The target is a RICIN domain-containing protein from an unclassified Streptomyces, possibly a single domain of it.

Target sequence: MAQLGTAATETRTEAIAARVDDLADWVRQIRLTTASVQNANSNRCLYVGWRTPDNNAPALQADCAPEYADQLWKFEPVAGGGYQIRNTHNSRCLVVSWRTPESGAPVTQIDCDPQYADQVWKL

Starting binder sequence: GLSLSESFRYFLAAPRRLIRALGEPIILTLPVRGRAFPLPLTANPEENDDALERFLDRIERERDADRAQ

Structure prediction before any mutation:
Amino acid sequence: MAQLGTAATETRTEAIAARVDDLADWVRQIRLTTASVQNANSNRCLYVGWRTPDNNAPALQADCAPEYADQLWKFEPVAGGGYQIRNTHNSRCLVVSWRTPESGAPVTQIDCDPQYADQVWKL
Amino acid sequence: GLSLSESFRYFLAAPRRLIRALGEPIILTLPVRGRAFPLPLTANPEENDDALERFLDRIERERDADRAQ
């Protein structure tokens, strides 16, 4: 009886890990940068209320303009796993409110506080 | 802790829940050394592994070009 693991999946994972290690100087720079988040269907870019100070303002999309800081996001790791997604303009974080845990609930903004799990994004 | 490769895969996989919350696939545009590197991501992990390999291919080509001058 031969016992075969998921060799193809494990080999792919190992090959990717080796490539990341080979490219480490370049890959590490990604963690220090900001990213735009473009909707692949509409080709428009994610932003949150570029002039509104209100918590709970909805995430919106606009024609992509990378010079606008409200379209740039930092993915900041949190102790214990996961990330906060911080807007570079207003320094607030993406959240789906704990009060609306259902599928389809809106993505909004809130003051960043990594103690609150509803603004921590995991796999 | 996590190895560099585990941390990197975890970082790139973090938008999966964001994609589900937004209801749409996304393209992350990541500036590295002043060049924009698009990474298309979906809720499907195998498609994301494919995209990750293509993203790494592009990073490698730019690194090699920098070395060759």
């Amino acid at each position: 009886m031969a016992q075969l693991g998921t060799a193809a999946t494990e080999t792919r994972t190992e090959a990717i890990a080796a490539r990341v290690d080979d490219l480490a100087d370049w890959v590490r720079q990604i963690r220090l940068t900001t990213a735009s988040v473009q909707n692949a269907n509409s080709n428009r870019c994610l932003y949150v209320g570029w002039r509104t100070p209100d918590n709970n303002a909805p995430a919106l999309q606009a024609d992509c303009a990378p010079e606008y800081a409200d379209q740039l996001w930092k993915f900041e790791p949190v102790a214990g796993g996961g990330y906060q997604i911080r807007n570079t303009h207003n320094s607030r974080c993406l959240v789906v409110s704990w009060r609306t845990p259902e599928s389809g609930a809106p993505v909004t903004q809130i003051d960043c506080d990594p103690q609150y799990a509803d603004q921590v994004w995991k796999l | 802790g996590l190895s560099l490769s585990e941390s990197f895969r975890y970082f790139l996989a973090a938008p999966r829940r964001l994609i589900r919350a937004l209801g749409e696939p996304i393209i992350l545009t990541l500036p590295v050394r002043g060049r924009a590197f698009p990474l298309p991501l979906t809720a499907n992990p195998e498609e994301n592994d494919d995209a990750l390999e293509r993203f790494l291919d592009r990073i490698e080509r730019e690194r090699d070009a920098d070395r060759a001058q």

All structures and effects on binding described here are computed predictions, not measurements.

## Position 7

What happens when the binder's serine 7, in its first helix, changes to glutamate?

Result: The substitution is computed to be favorable and is carried forward. Ser7 only grazes the target's Arg31, whereas Glu7 hydrogen-bonds through its backbone to the target's Tyr83. A negative charge near Arg31 plausibly helps, although no salt bridge appears in this mutant.

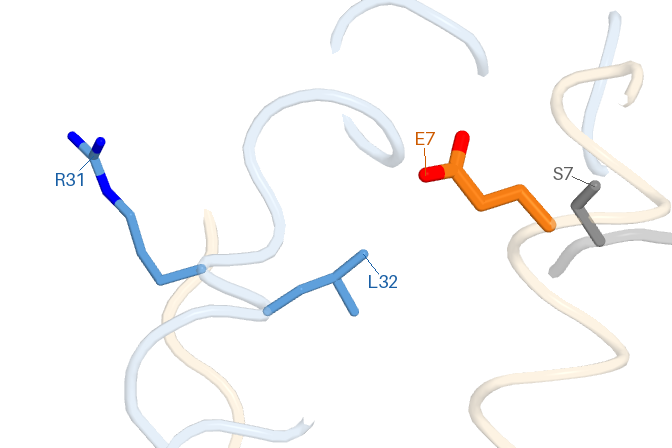
Serine 7 to glutamate beside the target's Arg31 and Leu32, with the old side chain gray, the new one orange and target residues blue. Each close-up shows one of several predicted models, with close polar atoms joined by dashes; the text goes by what most predictions agree on, which may be fewer bonds.

## Isoleucine at position 20

How does arginine 20 to isoleucine, later in the same helix, compare with the best design so far?

Result: It comes out behind in the prediction and is dropped. Arg20 merely brushes the target's Ser103 and Gly104, and the mutant cannot be placed reliably. Such light contacts explain little, but a branched hydrophobic side chain may suit this peripheral spot poorly.

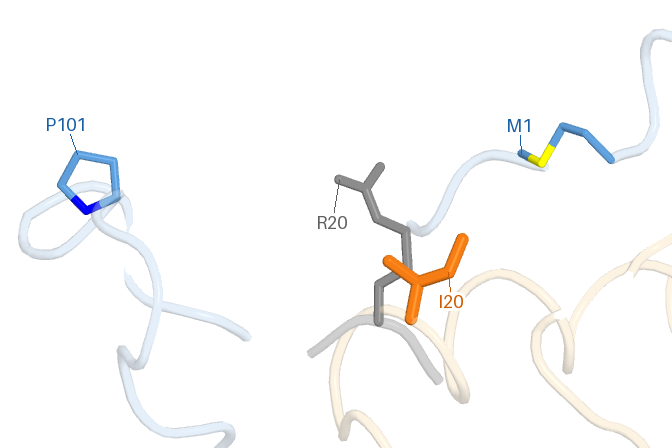
Arginine 20 to isoleucine, with the target's Met1 and Pro101.

## Position 21

Does alanine 21 to valine, next door, make a difference?

Result: The prediction is essentially unchanged, so alanine stays. Val21 keeps the contact with the target's Val96 and adds Trp121, but loses Ala21's backbone hydrogen bonds to Gly104 and Ala105. The gain and loss may cancel.

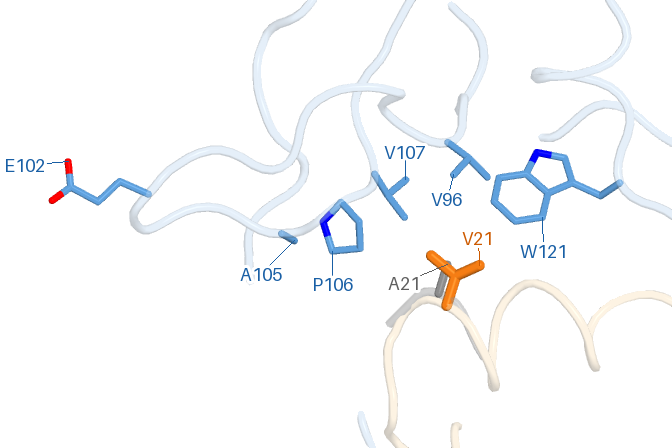
Alanine 21 to valine among target residues including Val96, Ala105, Val107 and Trp121.

## Lysine at position 20

What about arginine 20 to lysine?

Result: The predicted effect is neutral, and arginine is retained. Lys20, like Arg20, only skims the target's Ser103. Taken with isoleucine, this suggests that a long, positively charged side chain suits the position, without needing to be arginine.

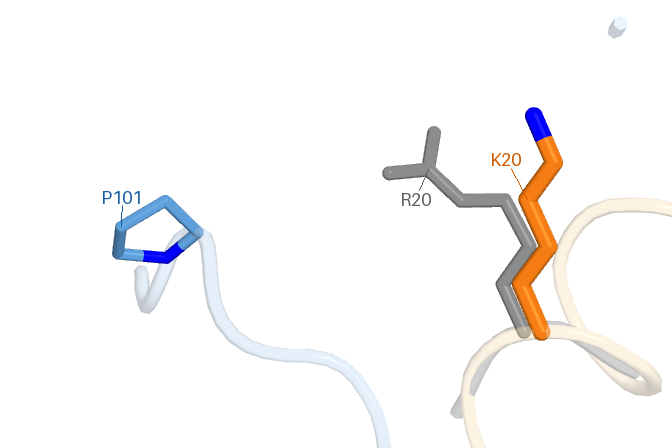
Arginine 20 to lysine, with the target's Pro101.

## Positions 11, 13, 18 and 53

How does a mutant fare with phenylalanine 11 to tyrosine, alanine 13 to methionine and leucine 18 to arginine in the first helix, plus glutamate 53 to threonine in the second?

Result: It is predicted to bind much more weakly and is discarded. No dependable binding arrangement emerges. Beforehand, Phe11 rests against the target's Phe75 and Tyr83, Ala13 against Leu123, and Leu18 against Leu94 and Trp121, while Glu53 pairs with Arg12. Putting a hydroxyl and a charge into hydrophobic sites could be costly, but no single substitution can be blamed.

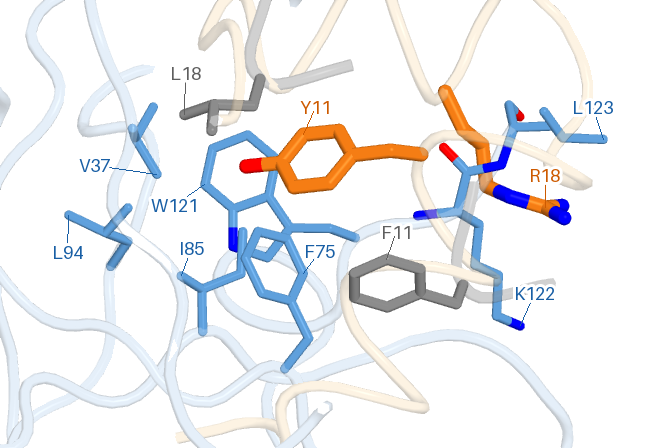
Phenylalanine 11 to tyrosine and leucine 18 to arginine, laid onto the earlier design's pose, with target residues including Phe75, Leu94 and Trp121.

## Position 53

What does glutamate 53 to glycine do by itself?

Result: The mutant comes out about level in the prediction and is not adopted. Glu53 forms a salt bridge with the target's Arg12 and touches Ile16, while Gly53 only just reaches Arg19. The binder's Asp50 loses its bridge to Arg12 too. These charge pairs seem to contribute little, perhaps because water competes for them.

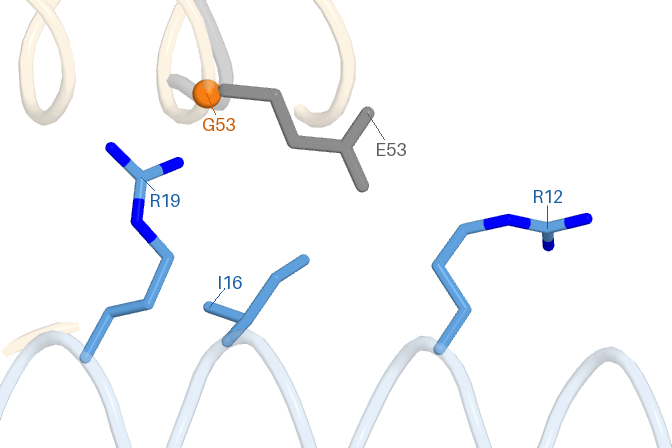
Glutamate 53 to glycine, facing the target's Arg12, Ile16 and Arg19.

## Position 4

What follows from leucine 4 to proline, at the start of the first helix?

Result: The predicted effect is strongly positive, and this becomes the best design so far. Pro4 retains the target's Ala24 and Arg28, trading Val20 and Val27 for Asp21. The binder's Ser5 now hydrogen-bonds to Asp21 and Glu7 forms a salt bridge with Arg28, although contacts with Tyr83 are lost. Proline fits well in a helix's first turn, and may settle this end where its neighbors can make those polar bonds.

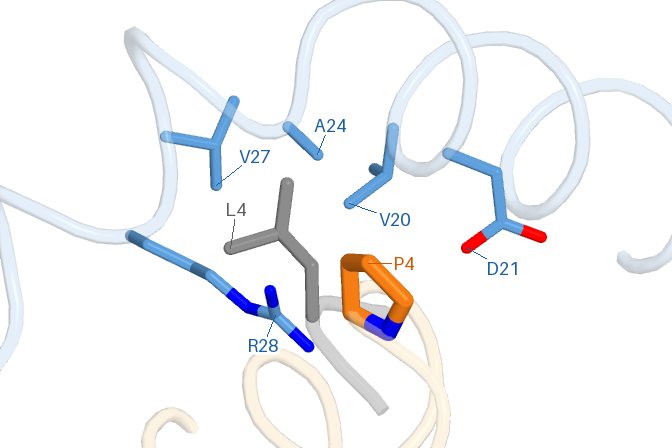
Leucine 4 to proline against the target's Val20, Asp21, Ala24, Val27 and Arg28.

## Position 28

In the binder's strand, what is the effect of leucine 28 to phenylalanine?

Result: It is predicted to destabilize the complex greatly, so leucine stays. Leu28 nestles against the target's Val37 and Phe75, whereas the mutant finds no trustworthy position on the target. Both side chains are hydrophobic, so the likely problem is the size and shape of the rigid ring.

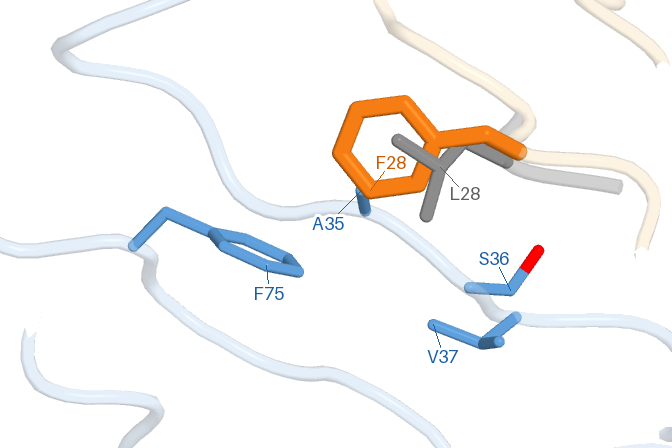
Leucine 28 to phenylalanine near the target's Ala35, Ser36, Val37 and Phe75.

## Position 24

Does glutamate 24 to glutamine, in the loop before the strand, matter?

Result: The computed effect is negligible, and glutamate remains. Either residue lies against the target's Asn39 and hydrogen-bonds to Asn41. These partners are uncharged, so an amide apparently serves as well as a carboxylate.

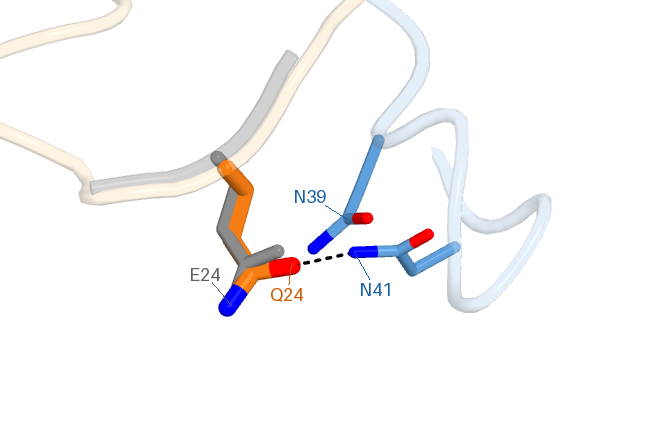
Glutamate 24 to glutamine beside the target's Asn39 and Asn41.

## Position 62

And glutamate 62 to glutamine, in the second helix?

Result: This mutant is predicted to bind about as tightly and is set aside. Gln62 leans on the target's Trp26 just as Glu62 does, and the binder's Phe37 also reaches that ring. The contact probably depends more on side-chain length than on charge.

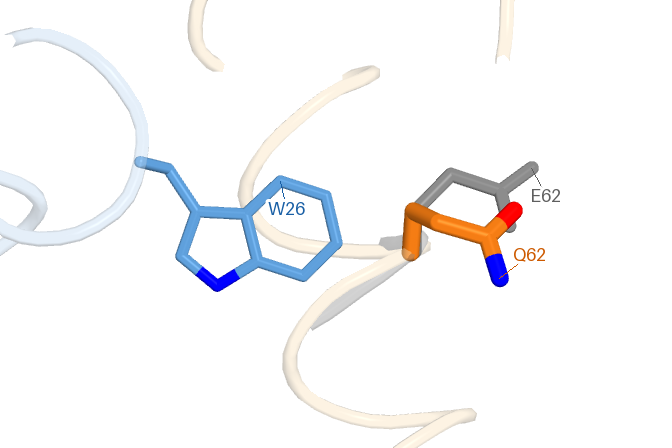
Glutamate 62 to glutamine next to the target's Trp26.

## Position 8

How does phenylalanine 8 to methionine, in the first helix, turn out?

Result: It falls far behind in the prediction and is rejected. Phe8 spans the target's Val20, Val27 and Ile30. Met8 keeps the valines but misses Ile30, suggesting that a slim, flexible chain cannot fill this hydrophobic patch as the broad ring does.

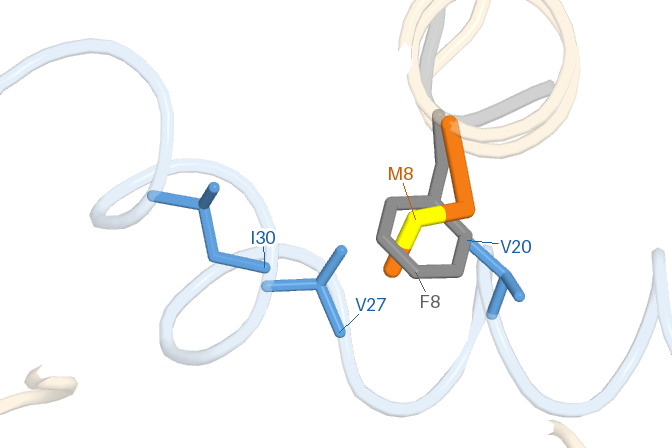
Phenylalanine 8 to methionine against the target's Val20, Val27 and Ile30.

## Position 32

What comes of valine 32 to threonine, at the end of the strand?

Result: The substitution is computed to be highly unfavorable, and valine is kept. Val32 sits against the target's Trp26 and Gln29, while Thr32 touches Ile30 instead. The binder's Phe11 loses Ile30, and Pro31 loses Thr33. Since valine and threonine are similar in shape, the hydroxyl that replaces a methyl probably upsets a nonpolar fit.

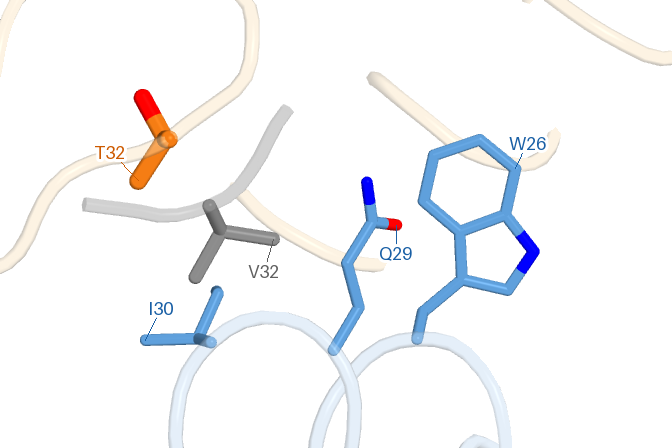
Valine 32 to threonine, with the target's Trp26, Gln29 and Ile30.

## Positions 4, 7, 10 and 62

What if proline 4 to leucine, glutamate 7 to serine, tyrosine 10 to phenylalanine and glutamate 62 to lysine are combined?

Result: The predicted effect is strongly negative, and none is kept. The mutant's placement is uncertain. In the best design so far, Pro4 meets the target's Asp21, Ala24 and Arg28, Glu7 pairs with Arg28 and Arg31, Tyr10 grazes Tyr83, and Glu62 touches Trp26. Undoing both earlier gains is a plausible cause, though the other substitutions may contribute.

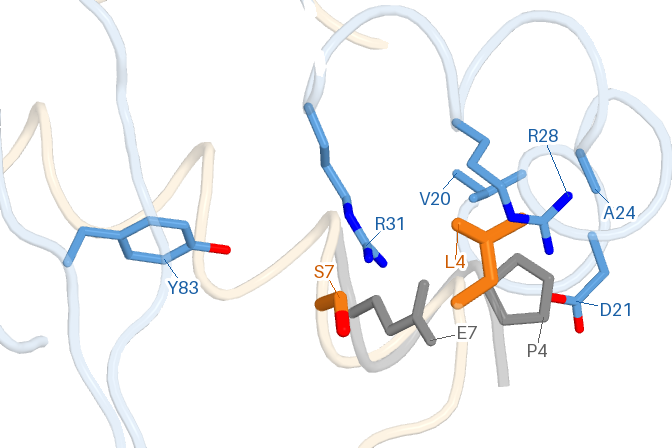
Proline 4 to leucine and glutamate 7 to serine, with target residues including Asp21, Ala24, Arg28 and Arg31.

## Position 30

Back in the strand, how does leucine 30 to lysine perform?

Result: The mutant is predicted to bind far more weakly, so leucine remains. Leu30 lies against the target's Ile30. Lys30 keeps that contact and adds hydrogen bonds to the target's backbone at Arg31, Leu32 and Thr34, but the binder's Glu7 loses its salt bridge to Arg31. The new bonds probably cannot repay the cost of burying a charge.

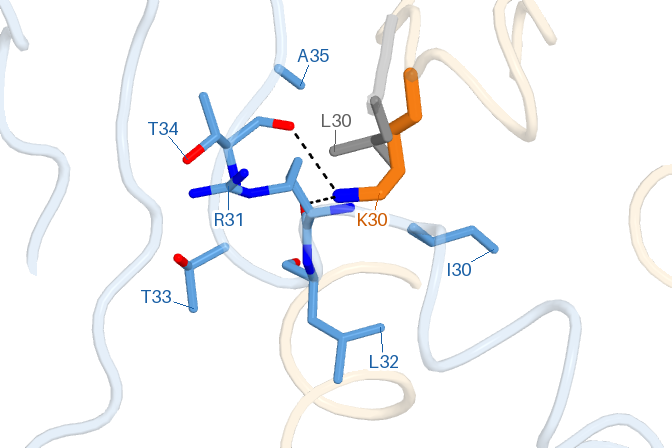
Leucine 30 to lysine alongside the target's stretch from Ile30 to Ala35.

## Positions 10, 15, 24 and 31

What happens with tyrosine 10 to arginine and proline 15 to alanine in the first helix, glutamate 24 to glutamine in the loop, and proline 31 to glutamate in the strand?

Result: The combination is predicted to stabilize the complex, and all four substitutions are carried forward. Arg10 reaches the target's Gly81, where Tyr10 only brushed Tyr83. Ala15 gives up Pro15's contact with Phe75, and Gln24, neutral when tried alone, keeps the same partners. Where Pro31 rested on the target's Thr33 and Thr34, Glu31 hydrogen-bonds to them through its backbone.

Proline lacks a backbone NH, so replacing it may extend the strand pairing at position 31 and regularize the helix at 15. Credit cannot be assigned to any one substitution.

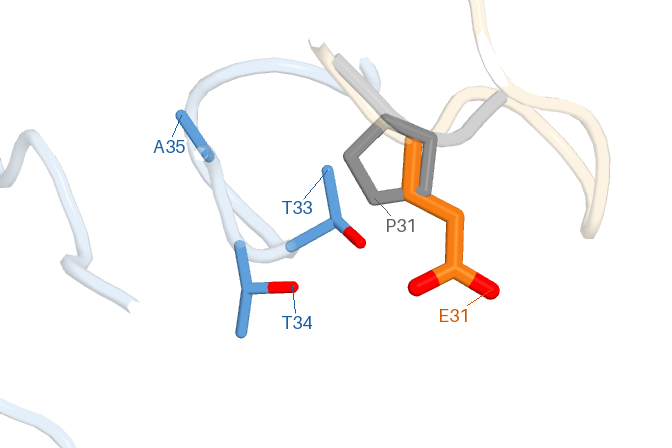
Proline 31 to glutamate beside the target's Thr33, Thr34 and Ala35.

## Position 2

What does leucine 2 to tyrosine do in the binder's N-terminal loop?

Result: The mutant is neither ahead nor behind in the prediction, and leucine stays. Both residues hydrogen-bond through their backbone to the target's Arg28. The tyrosine ring also touches Gly81, apparently too marginal a contact to matter.

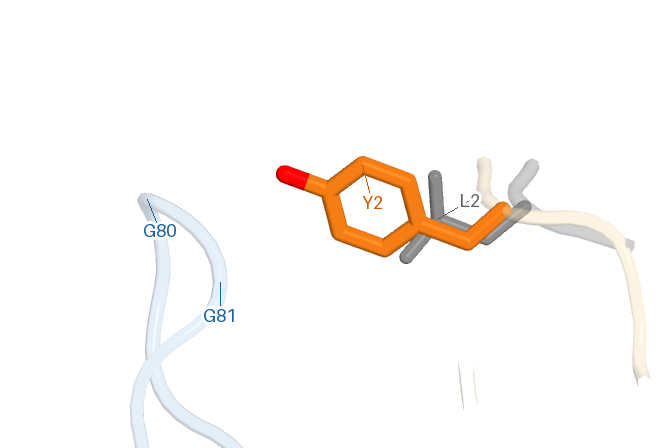
Leucine 2 to tyrosine near the target's Gly80 and Gly81.

## What the target wants

The best design overall carries Pro4, Glu7, Arg10, Ala15, Gln24 and Glu31, and comes out far ahead of the starting binder in the prediction.

Final sequence: GLSPSEEFRRFLAAARRLIRALGQPIILTLEVRGRAFPLPLTANPEENDDALERFLDRIERERDADRAQ

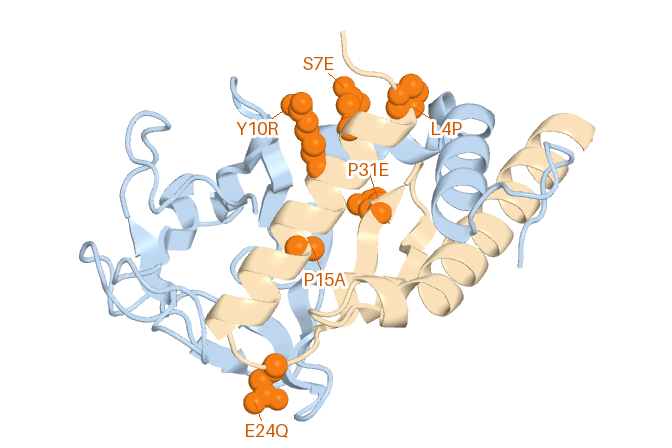
The whole final complex, with the target pale blue, the binder pale orange and side chains that differ from the start as orange spheres.

The predictions favor a closely fitted hydrophobic center: the binder's Phe8 over the target's Val20, Val27 and Ile30, Leu28 against Val37 and Phe75, Leu30 against Ile30, and Val32 against Trp26. They disfavor a slimmer side chain at 8, a ring at 28, a charge at 30 and a hydroxyl at 32. The binder's Phe11 and Leu18 also make hydrophobic contacts, but were changed only in combination.

Around that center, the predictions favor proline at binder position 4 and glutamate at 7, near the target's Arg28 and Arg31. The best design also pairs its strand with the target's backbone from Thr34 to Ala40, with position 31 free to donate a hydrogen bond.

Binder positions 2, 21, 24, 53 and 62 tolerate the single substitutions tried, while position 20 accepts arginine or lysine but fares worse with isoleucine. Extra contacts alone do not guarantee tighter predicted binding, least of all when they bring a charge into the hydrophobic center.